# Side-chain replacements in a minibinder against a DNA-binding protein

The target is a DNA-binding protein, or possibly one domain of it: MHDADKDEIDLRCPQIVADNAAKGLELRKQFGRGGTEVGVARATELKSREKLAPSTIRRMVSYFARHEVDKRGKNYGNGKNPSAGYIAWLLWGGDEGRAWAIELKKKIGNAPDI

The starting minibinder has 91 residues: MKKGLSEEERAALIARVAERLKLARFEYLQDLAKAENKFKSRAEFLRREYAGSREKFRAALKKAEEAYKRVLAMNLREYKIMRAMIRSELD

Structure prediction before any mutation:
Amino acid sequence: MHDADKDEIDLRCPQIVADNAAKGLELRKQFGRGGTEVGVARATELKSREKLAPSTIRRMVSYFARHEVDKRGKNYGNGKNPSAGYIAWLLWGGDEGRAWAIELKKKIGNAPDI
Amino acid sequence: MKKGLSEEERAALIARVAERLKLARFEYLQDLAKAENKFKSRAEFLRREYAGSREKFRAALKKAEEAYKRVLAMNLREYKIMRAMIRSELD
């Protein structure tokens, strides 16, 4: 029996990504802004390091691509007065979540197109 | 598997699974809407591109329809797999 050829993709996020999601949830609770109910649900999955679907990985990459512009906003990255965009970015896993999702998407591949 | 969950821990697990299922269904419905919009845009493009030939338009449209059907089938399959995976947390 040959064990060596199974490529196993870990669909649970790294701890740093879970920590970013948890931070986003805390900041959202504290400041009352950032993200939608979808973003809260995503952050909850990431915080708990739930096994994600490949489609979720593709959605994360799309989220970060669409919302890169929000990093130019005033107070982005300001932990004491965070922008809504910064909080939302953290809900989706932050910069580390972006890097992780991009690399994982390379392994998963693209969805079929019309 | 979960070991010896307290009543509170089991209630929290059930609530978390319910929220994950709700997200999965919502995102599946978004995928359906996205696929439909992409197909409509593609069909409109093809109508303009092949305005001079009904036969070329129909052939191109049929090809786009088959691609659309494949996307719908994949969306449903992934949703069912994800739904089953989430539900298995209760086993």

The site combines a helical face, from target Val38 to Arg59 with a loop at Glu50 to Ala53, and the tail of the chain, Ala111 to Ile114. Binder helix 1 supplies most of the charge pairing: its Arg20 meets target Glu45 and Glu50, and its Glu27 meets target Arg42 and Arg59. Helix 2 lays mostly nonpolar side chains against the loop and tail.

All structures and outcomes here are computed estimates of interface quality, untested by experiment. Each design is compared with its parent, the best design up to that point.

## M85I

Replacing Met85 on binder helix 2 with isoleucine improves the modelled interface. Methionine rests against target Lys51, whereas isoleucine also reaches Ala53. A stiffer, branched side chain probably fits this loop more snugly. The design becomes the parent.

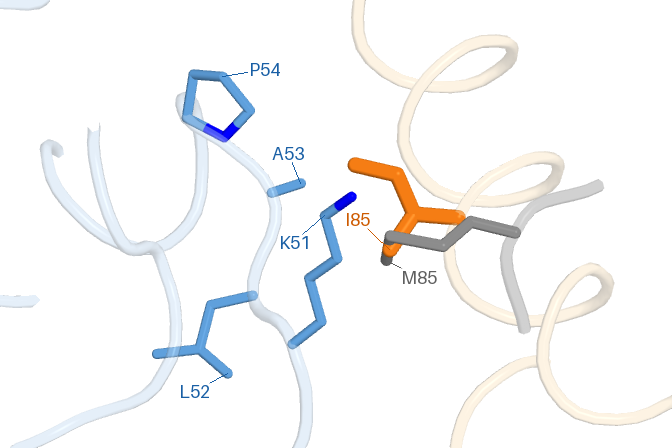
M85I, with the old side chain in gray, the new one in orange and target Lys51, Leu52, Ala53 and Pro54 in blue. Dashes in these pictures mark polar contacts in a single prediction; the description keeps to bonds found in a majority of the models.

## Y28W

With tryptophan in place of Tyr28 on binder helix 1, the design ranks higher. Either ring only grazes target Arg59, so direct contacts do not explain the gain. Elsewhere, binder Glu89 gains a hydrogen bond to the backbone of target Lys51, while some packing on the tail is lost. Trp28 is carried forward.

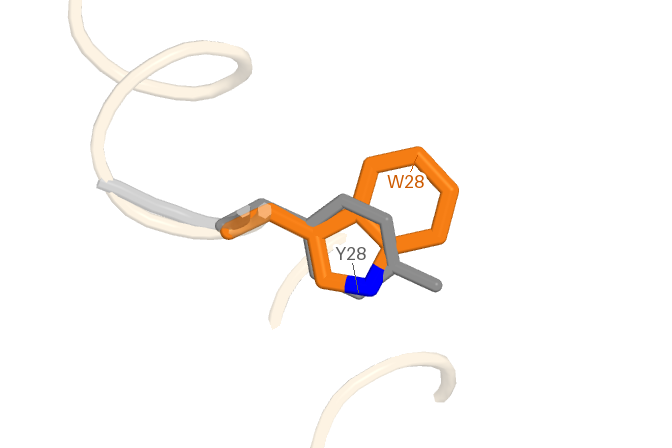
Y28W, with no target residue near enough to be drawn.

## M74F

The modelled interface improves greatly when Met74 on binder helix 2 becomes phenylalanine. In the parent, methionine touches only target Pro112; the ring reaches Arg58 and Ala111 as well. Binder Arg42, Tyr68 and Val71 also gain tail contacts, although Arg16 and Glu78 lose some packing. The broad ring may steady the tail against the target's helical face. Phe74 joins Trp28 and Ile85 in the parent.

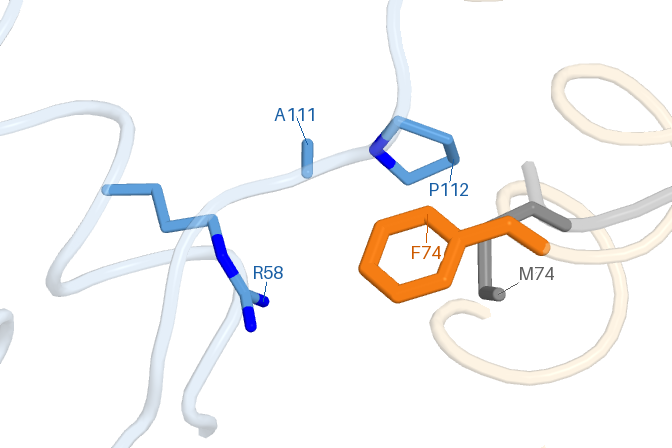
M74F beside target Arg58, Ala111 and Pro112.

## R20V

Valine at Arg20, on binder helix 1, is computed to be highly unfavorable. The arginine forms salt bridges with target Glu45 and Glu50 and a hydrogen bond to the Lys51 backbone. A short, neutral valine can supply none of this, which probably explains why the variant cannot be placed reliably on the target. Arg20 stays.

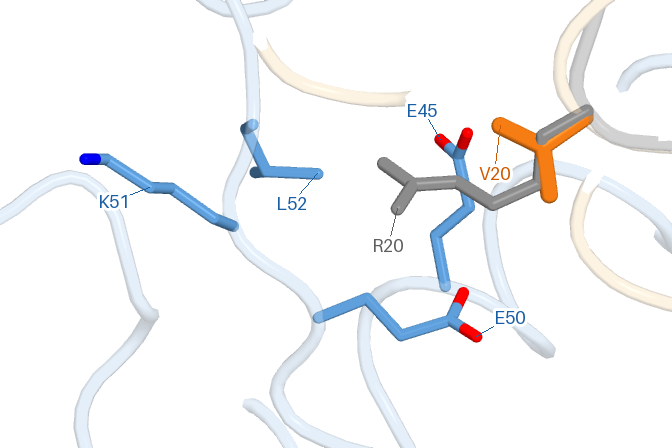
R20V laid onto the parent's pose, near target Glu45, Glu50, Lys51 and Leu52.

## I85M

Returning binder Ile85 to methionine ranks lower. Here both side chains touch target Lys51, Leu52 and Ala53, so the difference may lie in methionine's greater flexibility. Helix 1 also loses contacts, including that of binder Arg16 with target Thr44. The parent keeps isoleucine.

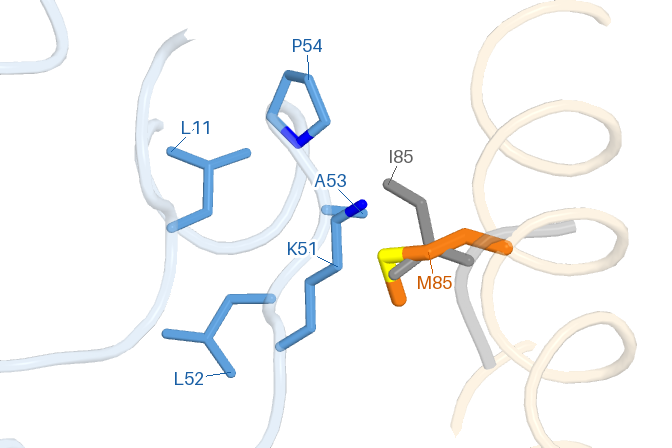
I85M near target Leu11 and Lys51 to Pro54.

## A67H

Exchanging Ala67 on binder helix 2 for histidine makes the modelled interface deteriorate sharply. Alanine sits against target Ile114, but histidine meets Asp113 instead. Binder Arg42 and Tyr68 also leave target Ile114, and binder Lys38 loses its salt bridge. The larger side chain seems to push the tail out of position, and it is not kept.

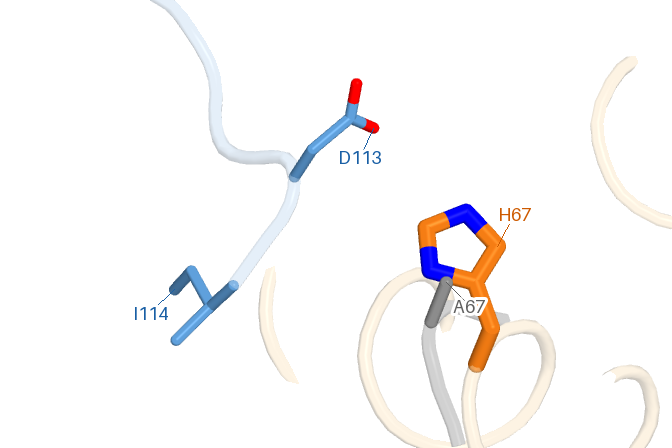
A67H next to target Asp113 and Ile114.

## K38D

Reversing the charge of Lys38 on binder helix 1, with aspartate, leaves the ranking essentially unchanged. The salt bridge to target Asp113 disappears, the aspartate only brushes target Ile114, and binder Val71 loses touch with that residue. An ion pair so near the target's chain end may be too exposed to contribute much. The parent stands.

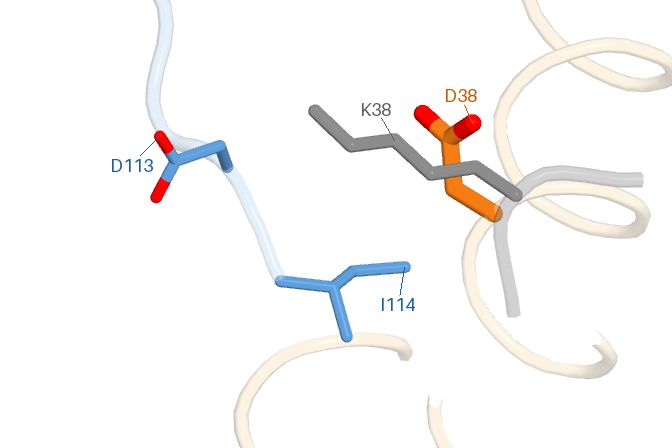
K38D with target Asp113 and Ile114.

## I85Y

A tyrosine in place of binder Ile85 ranks far lower. It makes a hydrogen bond to target Arg12 and still touches Lys51, but gives up Leu52 and Ala53. Binder Arg20 also loses its packing against target Glu45. The ring is probably too large to settle against the loop, and the new polar contact does not appear to compensate. Ile85 remains.

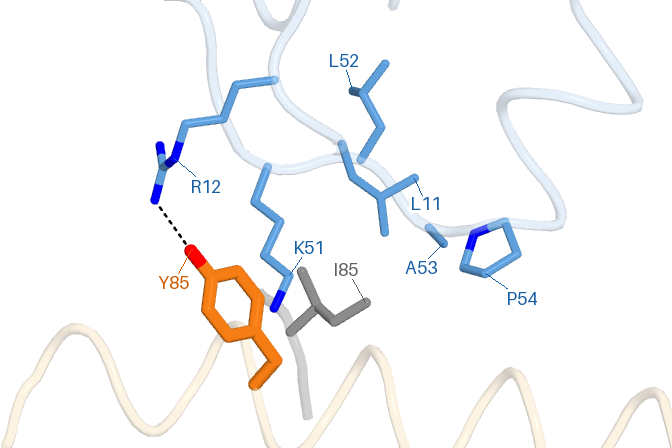
I85Y among target Leu11, Arg12 and Lys51 to Pro54.

## E27D

Shortening Glu27 on binder helix 1 to aspartate is computed to be unfavorable. The salt bridges to target Arg42 and Arg59 survive, as does the packing against Arg59, but the backbone hydrogen bond to that residue goes. The shorter acid may have to shift the helix to reach its partners. Glutamate is retained.

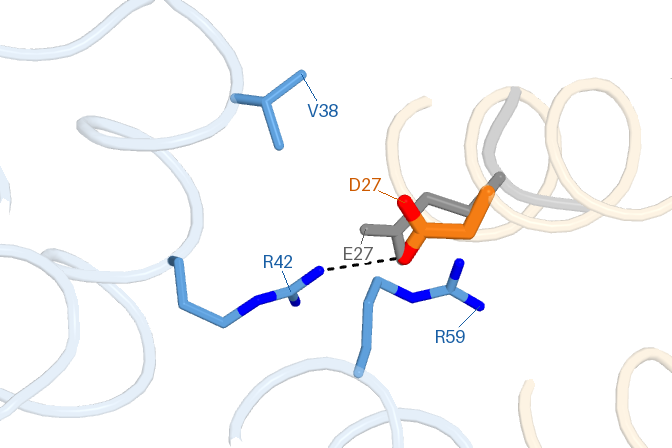
E27D facing target Val38, Arg42 and Arg59.

## E78R

The design ranks much lower with arginine replacing Glu78 on binder helix 2. Glutamate pairs with target Arg58 in the parent, while the variant has no dependable predicted placement. A long cation facing that arginine would be expected to repel and perhaps crowd it, so the cost may exceed that of simply losing the salt bridge. Glu78 stays.

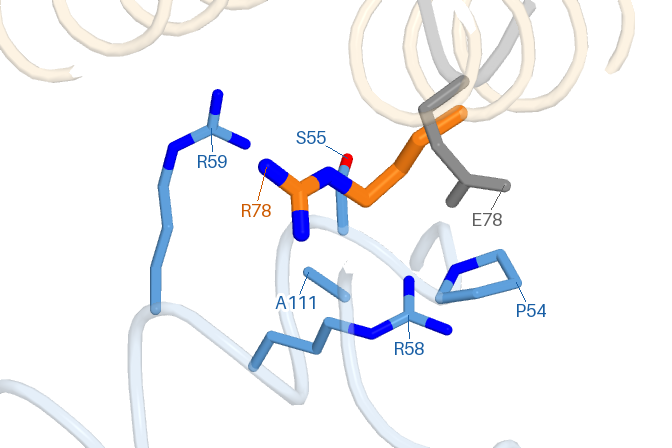
E78R superimposed on the parent's pose, with target Pro54, Ser55, Arg58, Arg59 and Ala111.

## F74Q

When binder Phe74 becomes glutamine, the modelled interface deteriorates markedly. Glutamine holds on to target Pro112 but loses Arg58 and Ala111, and the tail contacts that binder Arg42, Tyr68 and Val71 gained with the ring disappear. A flexible, polar amide appears a poor substitute for a flat nonpolar surface here. The replacement is dropped.

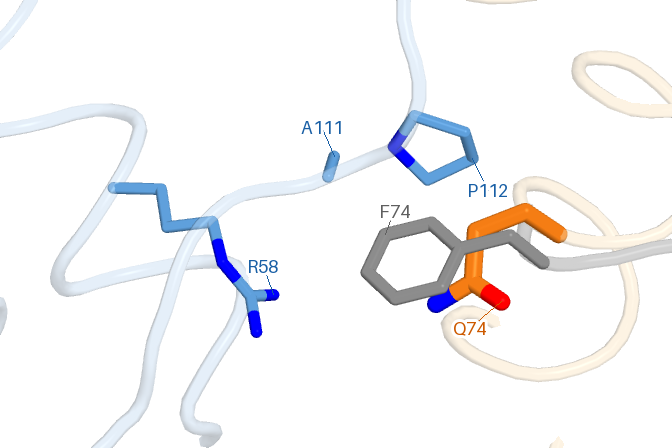
F74Q alongside target Arg58, Ala111 and Pro112.

## V71A

Trimming Val71 on binder helix 2 to alanine ranks lower. Valine spans target Pro112, Asp113 and Ile114, whereas alanine reaches only Ile114. Binder Arg42 and Tyr68 lose the tail too, suggesting that valine's methyl groups support it for its neighbors. The parent keeps Val71.

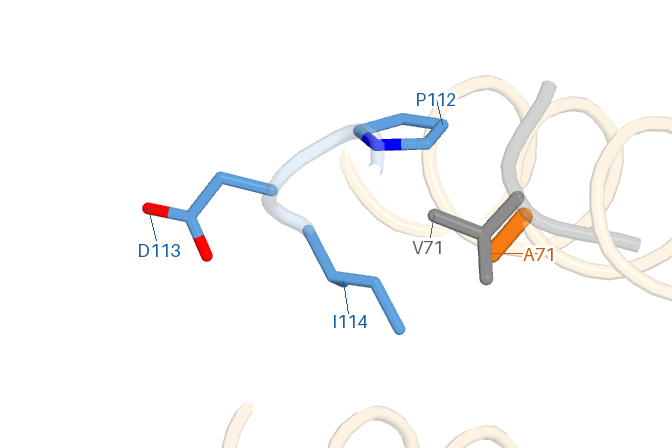
V71A by target Pro112, Asp113 and Ile114.

## E27Q

Glutamine at binder Glu27 is computed to be roughly neutral. It still lies against target Arg59, although the salt bridges to target Arg42 and Arg59 and the backbone hydrogen bond are gone. Taken with E27D, this suggests that length matters more than charge here, and that the lost hydrogen bond alone does not explain aspartate's penalty. The parent is unchanged.

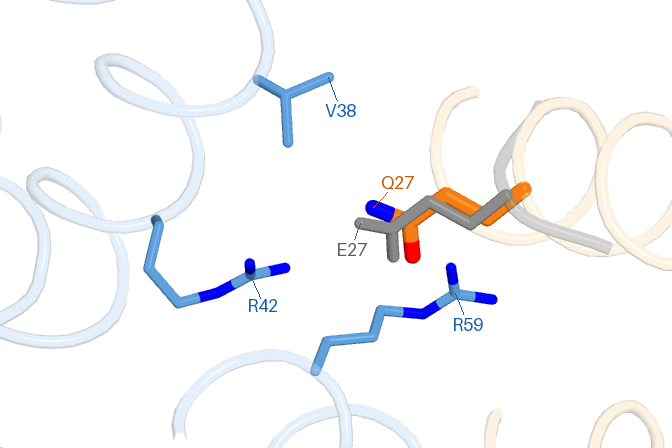
E27Q opposite target Val38, Arg42 and Arg59.

## I85V

With valine for binder Ile85, the design ranks about level with the parent. Valine keeps target Lys51 and Leu52 and gives up Ala53. Like isoleucine, it branches at the beta carbon, and that compact shape may count for more than reaching every residue of the loop. Isoleucine stays in place.

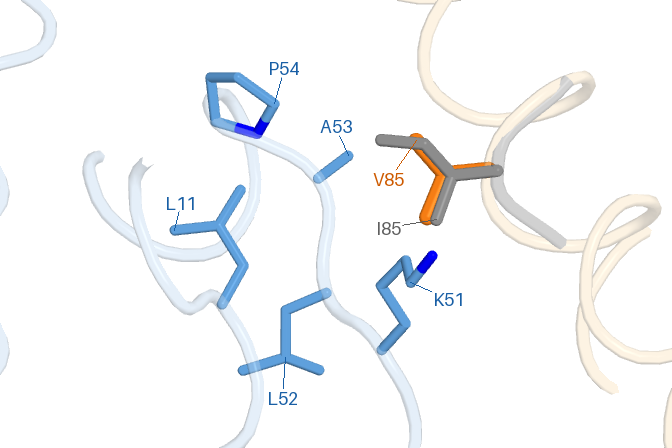
I85V beside target Leu11 and Lys51 to Pro54.

## V71S

The modelled interface deteriorates on replacing binder Val71 with serine. Where valine covers target Pro112 to Ile114, serine makes no persistent contact, and binder Lys38 and Arg42 lose their hold on the tail. As with alanine, the likely cause is missing nonpolar bulk. Serine is not carried forward.

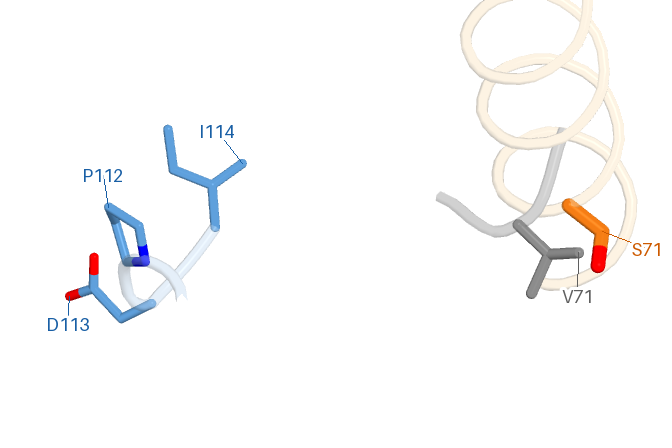
V71S near target Pro112, Asp113 and Ile114.

## F26K

Putting lysine at Phe26 on binder helix 1 makes little difference to the ranking. The ring leans on target Val38, while lysine finds no lasting partner, and binder Leu23 also slips off target Ala41. This nonpolar patch seems to contribute little. The parent retains Phe26.

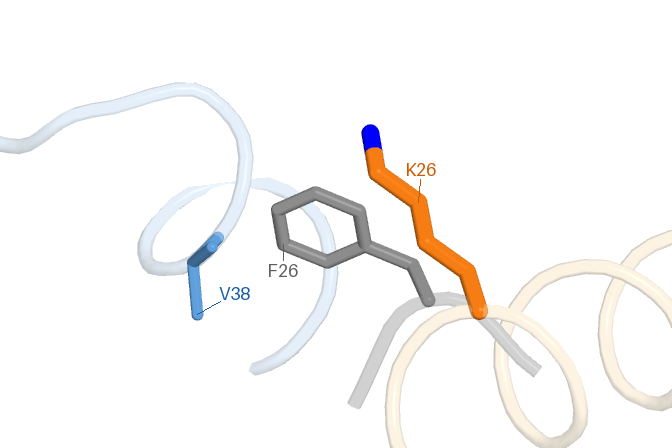
F26K with target Val38.

## L23Y

The modelled interface holds steady when Leu23 on binder helix 1 becomes tyrosine. Both side chains contact target Ala41. Binder Ser88 and Glu89 gain contacts with target Lys51, while binder Arg42 and Ala67 lose target Ile114, and such shifts may offset one another. Leucine stays.

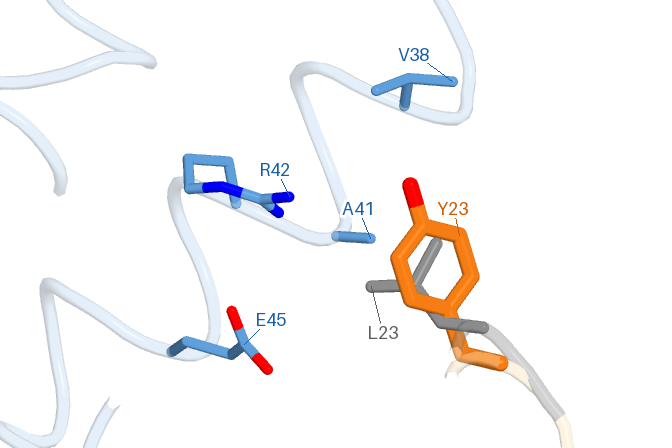
L23Y among target Val38, Ala41, Arg42 and Glu45.

## F74I

Isoleucine in place of binder Phe74 is computed to be unfavorable. It only skims target Pro112 and misses Arg58 and Ala111, and binder Lys38 and Arg42 disengage from the tail. Together with the methionine result, this suggests that a nonpolar side chain needs the ring's breadth and reach to do well here. Phe74 is kept.

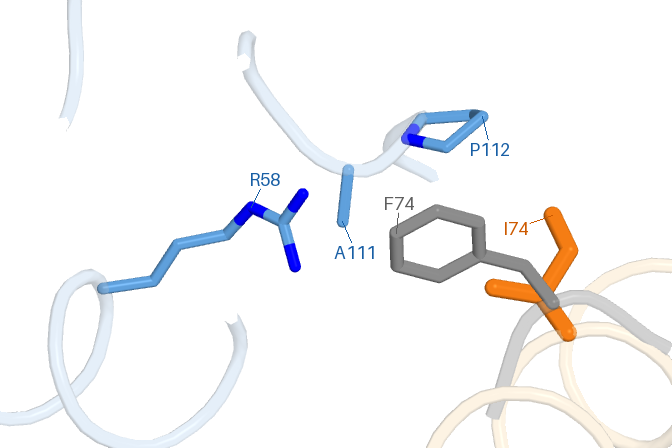
F74I next to target Arg58, Ala111 and Pro112.

## I85L

Swapping binder Ile85 for its isomer leucine ranks lower. Leucine keeps target Lys51 but loses Leu52 and Ala53, and the salt bridge from binder Glu89 to target Arg12 breaks. Since the volume is the same, the position of the branch is the likely cause. The parent stands.

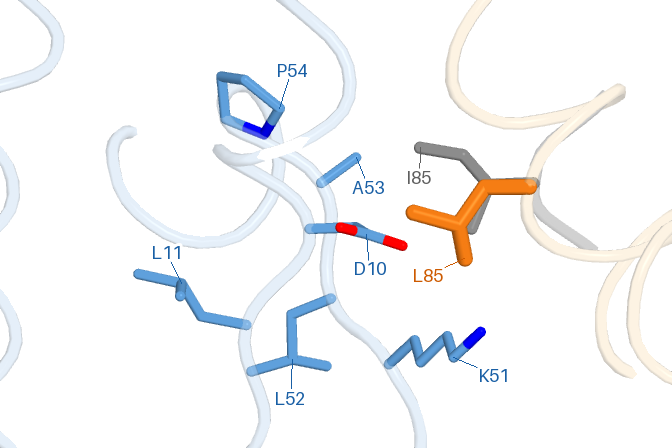
I85L near target Asp10, Leu11 and Lys51 to Pro54.

## Y28W/M74F/I85 becomes the final combination

The best design carries Y28W/M74F/M85I and ranks far higher than the start, with a confidently predicted interface: MKKGLSEEERAALIARVAERLKLARFEWLQDLAKAENKFKSRAEFLRREYAGSREKFRAALKKAEEAYKRVLAFNLREYKIMRAIIRSELD

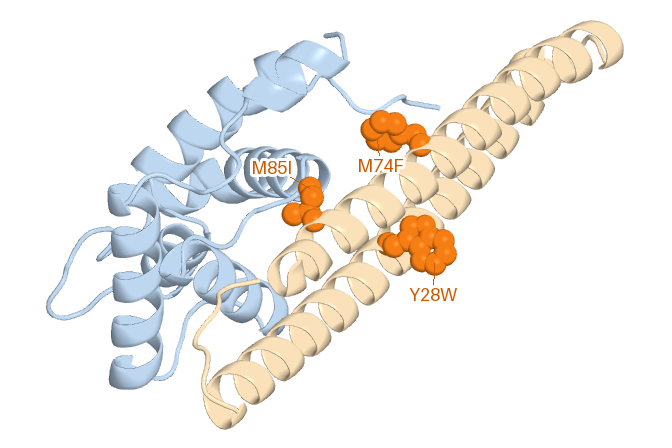
The whole complex, with the target in pale blue, the binder in pale orange and the Y28W/M74F/M85I side chains as orange spheres.

## What this target wants from a binder

The predictions favor a closely fitted nonpolar surface on binder helix 2. Position 74 does best with phenylalanine, bridging target Arg58 and the tail, while methionine, isoleucine and glutamine fall short. The tail also favors valine over smaller residues at binder position 71, and a small alanine over histidine at 67. Against the target's Lys51 loop, binder position 85 prefers beta-branched isoleucine or valine to methionine, leucine and especially tyrosine. Binder Trp28 helps, for reasons the contacts leave unclear.

Among the charges tested, the predictions most strongly favor keeping binder Arg20 against target Glu45 and Glu50, and binder Glu78 against target Arg58, though each rests on one drastic replacement. Binder position 27 accepts glutamate or glutamine better than the shorter aspartate, and positions 23, 26 and 38 tolerate the replacements tried. The changes computed to cost most, and so the ones to avoid, are excess bulk at binder position 67 or 85, a polar amide at 74, loss of the arginine at 20 and a positive charge at 78.